Interviewer: The target is a DUF4440 domain-containing protein from an unclassified Ensifer, possibly just one domain of it: MTLTAQNVLDTENARIKALVDKDIDQLEEILSPKLTYIHSNGHVDNKSQVIEKMRGGFRYAGLTRGKLHVEIYGNTAVMTGPMDVRFISANDPAETIQAMSAMVTQVWIQEENKPRMVAYQVAKTA

The starting design is a 78-residue minibinder: REFNVDLGLTVTENDDGSYSAIWKDGDQTYKLIKTELLSTDKNGNQKLLFTLKSEQDGSELPNEFMRRDGHIFLLPFL

In silico complex, binder last:
């Protein structure tokens, strides 16, 4: 199956839903075993570290994207665009919803006939 | 006093009001080397910047925290 912009966009929508639903099994399918995840403070996680953090007390209250640009390079795609996230910090007894806005670069590769995210880097805008 | 912040991070408020912190993540152990007060709002809630330094490679990571109602919360890096 050839990697297409629409397949990548559909998979990103599935990733967002999995994050909000805490669907660990779906995240396992979407994330490449070779993942490099660079957080907004520069900290770098691999796939297992990202998954373990999703098992913790942090949760997404919502995640939206604006216009996403996808460029295909054979079996690789580069996706860029904005992200607005609402989240609840772990161990916050008030469960206060907090917000962040960012620009995100993601790299997707075709693995086992499906798109998998292999790189992620976020830059906080607000 | 000790705060369990999440993600293997423990923050201790010492008797003199200073902070200590240890974060174990993969093969890395980070220790708090600097605390900065970034802001205080009208209700007295504080935003803090903790600079954590790796014992393995010396890398430094800024981490923002909120001190509110006797609790400390990590402001996550997403």
């Amino acid at each position: 199956m050839t990697l297409t912009a629409q397949n990548v966009l559909d998979t990103e929508n599935a990733r967002i839903k999995a994050l909000v639903d805490k669907d660990i099994d779906q995240l396992e399918e979407i994330l490449s075993p070779k993942l490099t995840y660079i957080h907004s403070n520069g900290h770098v996680d691999n796939k297992s570290q990202v998954i373990e953090k999703m098992r913790g007390g942090f949760r997404y209250a919502g995640l939206t994207r604006g216009k996403l640009h996808v460029e295909i390079y054979g079996n690789t795609a580069v996706m860029t665009g904005p992200m607005d996230v609402r989240f609840i910090s772990a161990n916050d007894p008030a469960e206060t919803i907090q917000a962040m806005s960012a620009m995100v670069t993601q790299v997707w590769i075709q693995e086992e006939n499906k798109p998998r995210m292999v790189a992620y880097q976020v830059a906080k805008t607000a | 006093r000790e705060f369990n912040v999440d993600l293997g991070l423990t923050v201790t408020e010492n008797d003199d009001g200073s902070y200590s912190a240890i974060w174990k993540d993969g093969d890395q152990t980070y220790k708090l080397i600097k605390t900065e007060l970034l802001s205080t709002d009208k209700n007295g809630n504080q935003k803090l910047l903790f600079t954590l330094k790796s014992e393995q490679d010396g890398s430094e990571l800024p981490n923002e925290f909120m001190r509110r109602d006797g609790h400390i919360f990590l402001l996550p890096f997403l």

Where do they meet?

Designer: Mostly on the target's strands and loops. The site includes a polar stretch from H39 to H43, hydrophobic residues such as F58, V85, F87 and M100, a loop from S89 to T96, and the charged K53 and K124. Every structure and binding effect here is computed, with nothing measured.

Interviewer: What does P76->M do to the binder?

Designer: Predicted binding is about the same. The loop proline rests against the target's F58 and F87, while methionine only grazes S40 and F87. That packing seems to be dispensable.

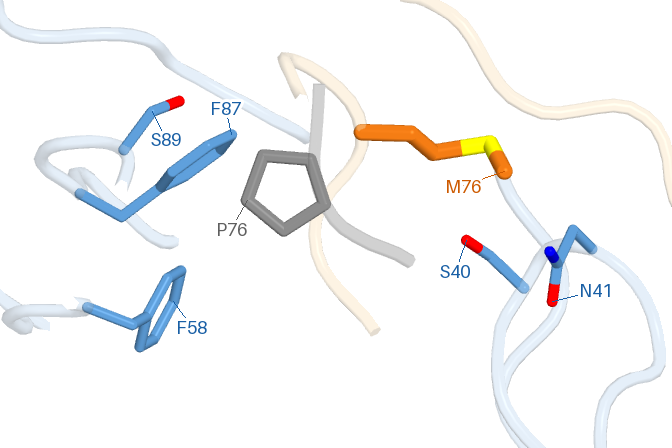
P76->M near the target's S40, F58 and F87, with the old side chain gray, the new one orange and target residues blue. Here and below, any dashes link polar atoms that lie close in one sampled model; the text counts only contacts that most of the models share.

Interviewer: And F73->R + L78->V?

Designer: This mutant is predicted to bind worse, and the model cannot place it reliably. F73 lies against the target's S89 and D92, and L78, the binder's last residue, sits among F58, Y60, V85, F87 and M100. Both substitutions remove hydrophobic surface, so either could be responsible.

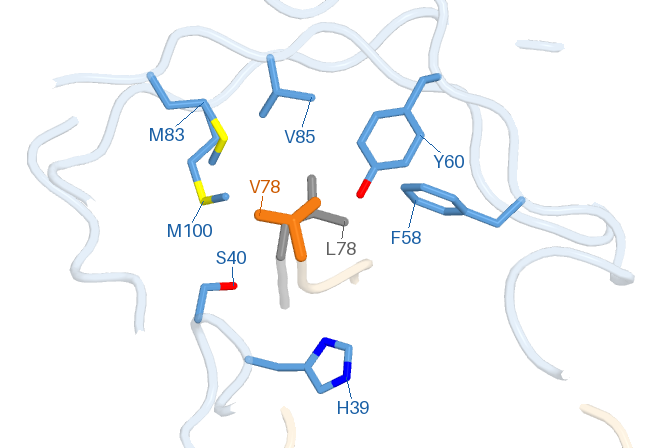
L78->V with the target's F58, Y60, M83, V85 and M100.

Interviewer: What about L78->I?

Designer: It makes little difference to predicted binding. Isoleucine keeps the backbone hydrogen bonds to the target's Y37 and Y120 and nestles against M83, V85 and M100, so a similar aliphatic side chain appears to serve. Elsewhere, the binder's D25 lets go of the target's Q49, and its E64 of K124.

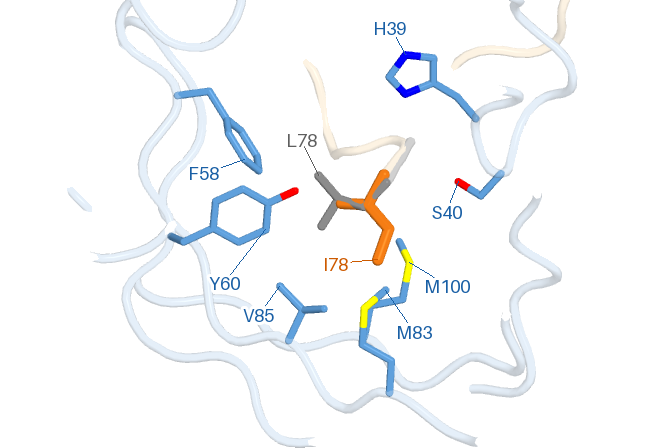
L78->I with the target's F58, Y60, M83, V85 and M100.

Interviewer: How does D25->N + E64->D fare?

Designer: Worse binding is predicted, with no trustworthy placement. D25 hydrogen-bonds to the target's H43 and Q49, and E64 forms a salt bridge with K124. Asparagine should ease repulsion from the target's nearby D45, while the shorter aspartate may fall short of K124, but their effects cannot be separated.

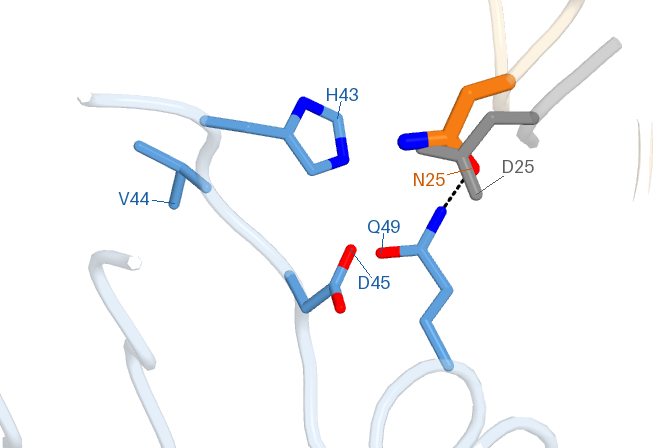
D25->N beside the target's H43, D45 and Q49.

Interviewer: And N4->H + D6->M, in the binder's first strand?

Designer: The pair is predicted to bind worse. N4 makes a backbone hydrogen bond with the target's N91, and D6 brushes A90 and N91. The mutant's position is too uncertain to show what replaces them.

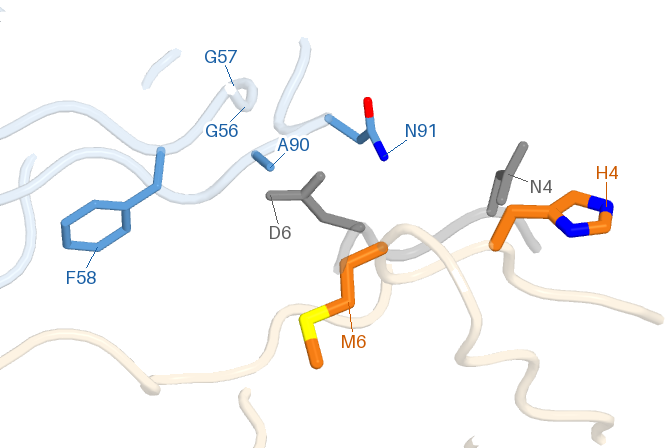
N4->H + D6->M near the target's G57, A90 and N91.

Interviewer: What does D6->F do alone?

Designer: It is also predicted to bind worse, again without a dependable structure. The aspartate's faint contacts don't explain that, though a large hydrophobic group may fit poorly beside the target's loops.

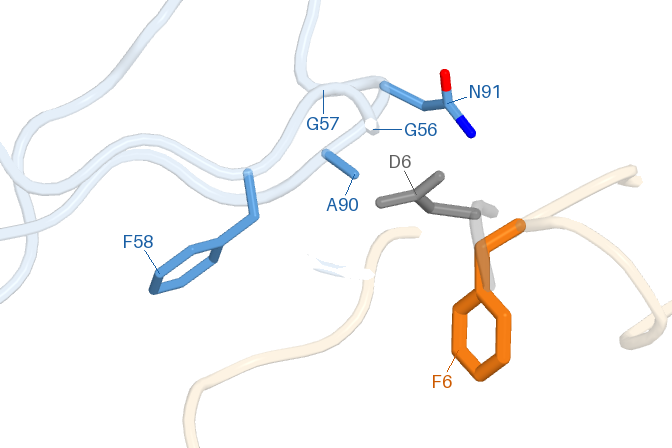
D6->F near the target's G56, G57, F58, A90 and N91.

Interviewer: What happens with P76->L?

Designer: Predicted binding hardly moves. Leucine keeps contact with the target's F87 and gives up F58. As with methionine, the proline ring seems replaceable, and the starting sequence remains the best design so far.

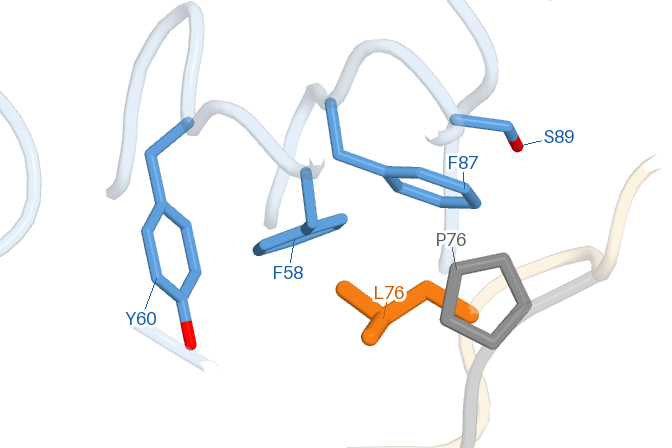
P76->L with the target's F58 and F87.

Interviewer: And F77->W?

Designer: This one is predicted to bind better and becomes the best design so far. Phenylalanine touches the target's S40 and N41, with a backbone hydrogen bond to H39. Tryptophan spreads across H39, N41, H43 and K53, and the backbone bonding shifts to S40. Its broader ring probably covers this polar surface more fully. The binder's D6, W23 and L75 also gain contacts with the target's G57, K53 and F87 respectively, though D25 loses Q49.

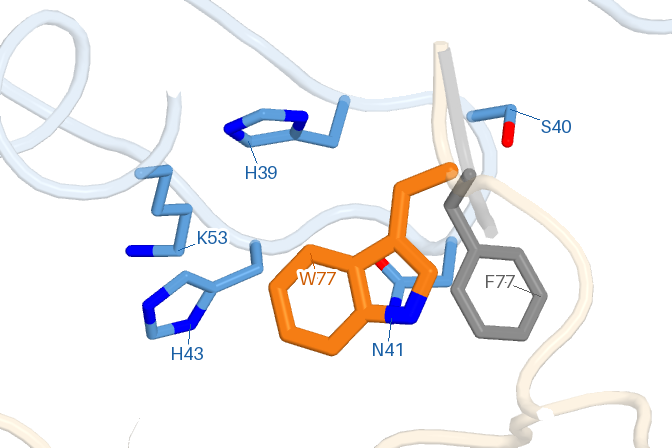
F77->W among the target's H39, S40, N41, H43 and K53.

Interviewer: With tryptophan in place, what about D6->M + L78->D?

Designer: The mutant is predicted to bind worse. Methionine loses the hydrogen bonds D6 now makes to the backbone of the target's G57 and F58. Aspartate at 78 bonds to the target's Y37, Y60 and Y120 but abandons leucine's packing with M83, V85, M100 and V122. A charge in that greasy pocket is plausibly costly, although either substitution could account for the result.

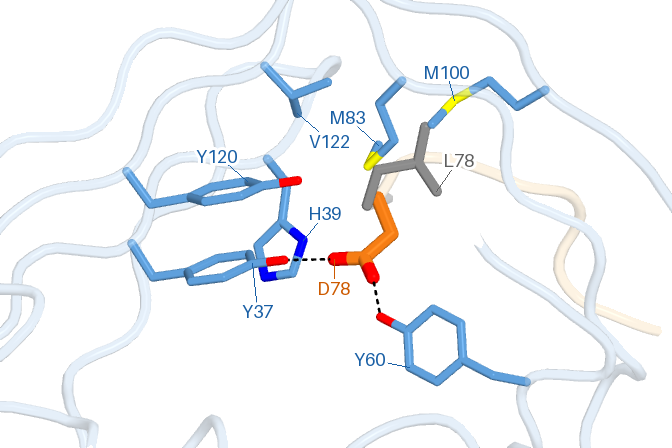
L78->D with the target's Y37, Y60, M83, M100, Y120 and V122.

Interviewer: And E64->Q?

Designer: Binding is predicted to be worse, and no reliable complex emerges. Glutamine is about the size of glutamate but neutral, which suggests that the charge facing the target's K124 matters.

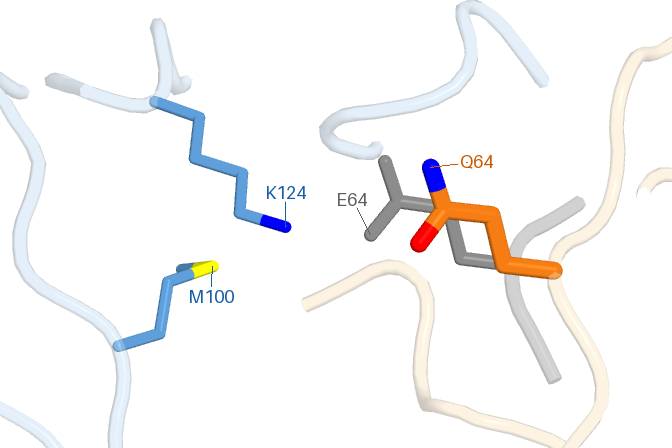
E64->Q near the target's M100 and K124.

Interviewer: How about R68->N?

Designer: It is predicted to bind far worse. Arginine forms a salt bridge with the target's D92 and both hydrogen-bonds to and leans on T96. Asparagine has neither the length nor the charge, a likely cause, though the mutant's placement is too doubtful to confirm it.

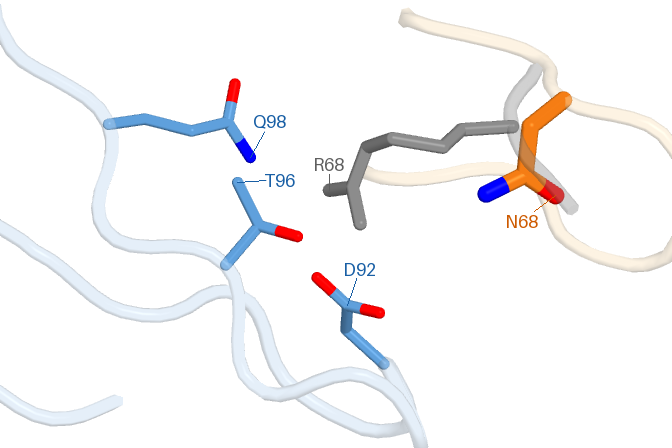
R68->N near the target's D92, T96 and Q98.

Interviewer: What comes of L61->F?

Designer: No real change in predicted binding. Either side chain sits against the target's H43, so the ring seems to add little. Other contacts shuffle: the binder's L7 gains the target's E52 and R55, while its W23 and D25 lose H43. The E64 salt bridge goes too, so that bridge alone doesn't settle the outcome.

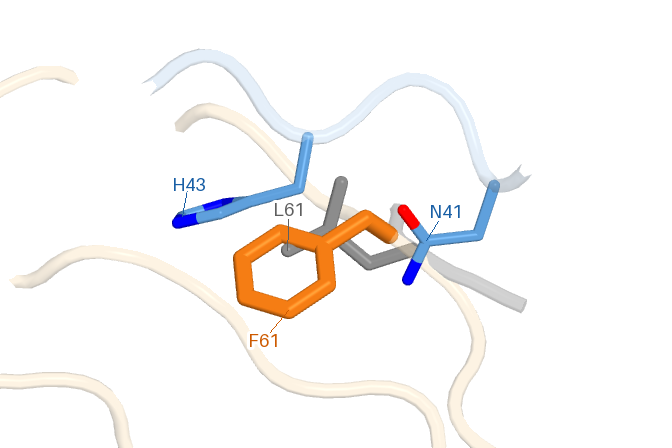
L61->F beside the target's N41 and H43.

Interviewer: And W23->L?

Designer: The mutant is predicted to bind about as well. Tryptophan lies against the target's H43 and K53, whereas leucine makes no lasting contact. Backbone bonding to the target's S40 passes from the binder's W77 to L78, which may compensate. The F77->W mutant is still the best design so far.

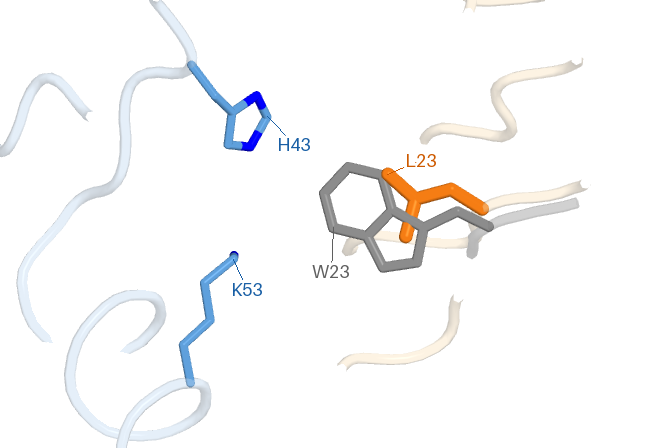
W23->L with the target's H43 and K53.

Interviewer: What does N63->F do?

Designer: It is predicted to bind far better, making it the best design so far. Asparagine hydrogen-bonds to the target's N41, and phenylalanine only skims it. The binder also loses R68's hydrogen bond to the target's T96 and L75's contact with M100, so the contacts don't explain the gain. The ring might stabilize the binder's own strand, but that is conjecture.

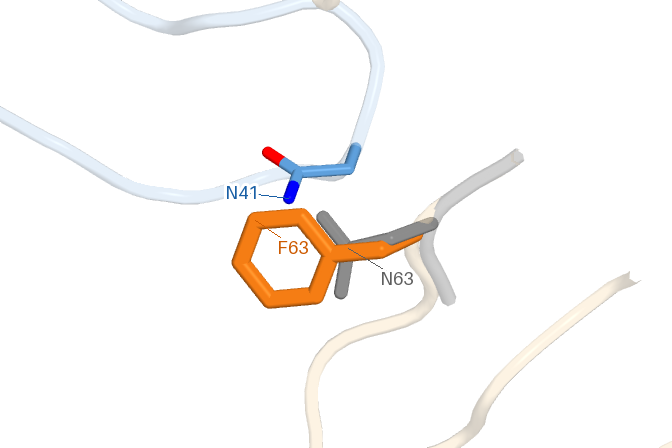
N63->F beside the target's N41.

Interviewer: On that background, E64->R?

Designer: Far worse binding is predicted. The salt bridge with the target's K124 gives way to neighbouring positive charges, and the binder's D6, R68 and L75 each lose some packing. Together with the glutamine result, this points to a preference for negative charge here.

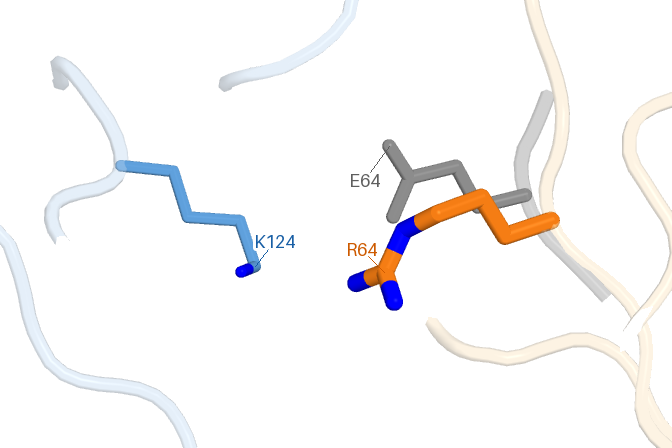
E64->R beside the target's K124.

Interviewer: And K42->E + H71->L?

Designer: Together they are predicted to bind better, and both carry into the best design so far. Position 42, in a binder loop, has no stable target contact as either residue. At 71, leucine touches the target's P93 just as histidine does. A nonpolar side chain may suit the proline ring, but the contacts show no clear gain and neither substitution can take the credit alone.

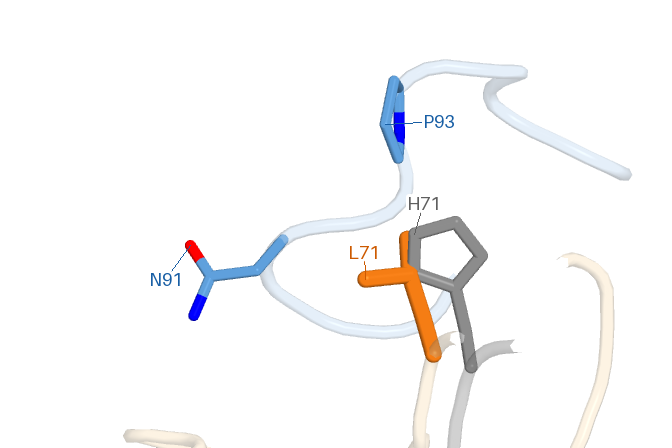
H71->L near the target's N91 and P93.

Interviewer: What about Q46->E?

Designer: Predicted binding is essentially unchanged. Neither residue on this binder strand holds a contact with the target, so the added charge presumably has little to act on.

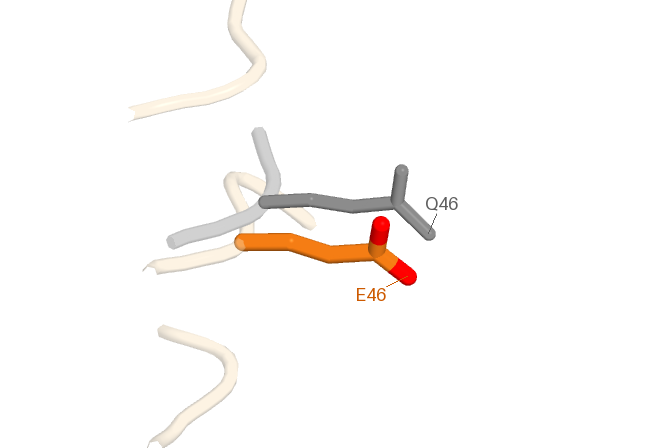
Q46->E, with no target residue close enough to be drawn.

Interviewer: And F3->Y?

Designer: It is predicted to bind much the same. Neither ring in the binder's first strand engages the target steadily, so the hydroxyl seems to find no partner there. The binder's D6 picks up packing with the target's G57, without evident benefit.

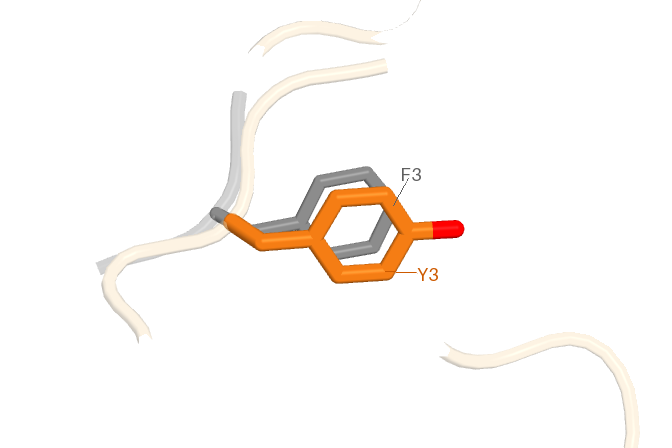
F3->Y, with no target residue near enough to show.

Interviewer: How does L78->Y fare?

Designer: This mutant is predicted to bind worse. Tyrosine lies against the target's F58 and F87, giving up leucine's place among M83, V85, M100 and V122 and the backbone hydrogen bonds to Y37 and Y120. The ring is probably too bulky for the pocket that accepts leucine or isoleucine.

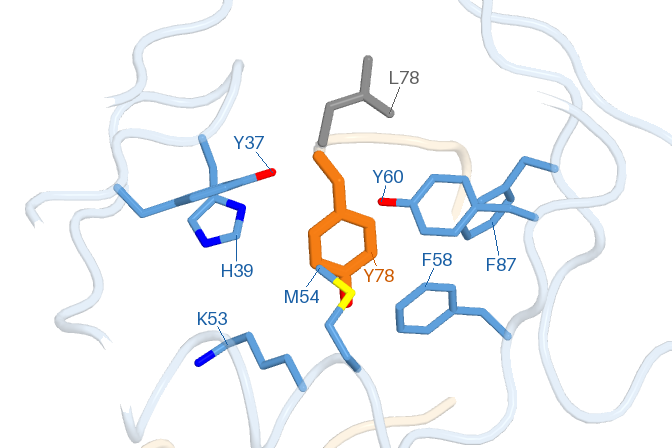
L78->Y with the target's Y37, F58, Y60 and F87.

Interviewer: Which design is best overall?

Designer: The one carrying K42->E + N63->F + H71->L + F77->W. It is predicted to bind far better than the start, with a confidently modelled interface: REFNVDLGLTVTENDDGSYSAIWKDGDQTYKLIKTELLSTDENGNQKLLFTLKSEQDGSELPFEFMRRDGLIFLLPWL

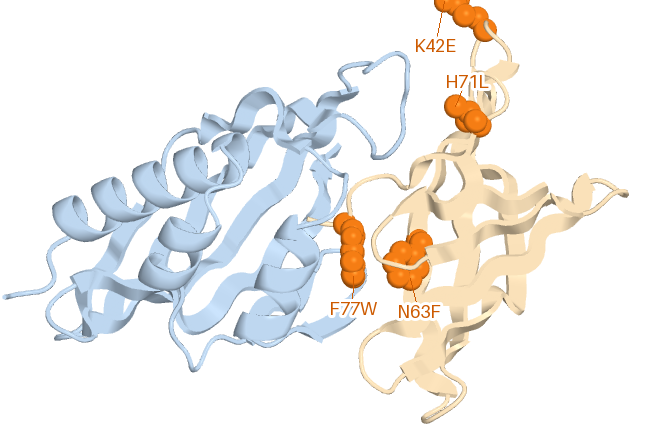
The whole final complex, with the target pale blue, the binder pale orange and side chains that differ from the start as orange spheres.

Interviewer: So what does this target want from a binder?

Designer: The predictions favor a binder ending in tryptophan at 77, spread over the target's H39, N41, H43 and K53, then leucine or isoleucine at 78, tucked against M83, V85 and M100 with its backbone bonded to Y37 and Y120. They favor complementary charges: glutamate at 64 for the target's K124, and arginine at 68 for D92. Aspartate at 6 suits the backbone of the target's G57 and F58.

Phenylalanine at 63 is strongly favored for reasons the contacts leave open, and glutamate at 42 with leucine at 71 is supported only as a pair. Binder positions 3, 23, 46, 61 and 76 tolerate the substitutions tried. The predictions argue against glutamine or arginine at 64, a short neutral residue at 68, a large hydrophobic one at 6, and tyrosine or, less certainly, a charge at 78.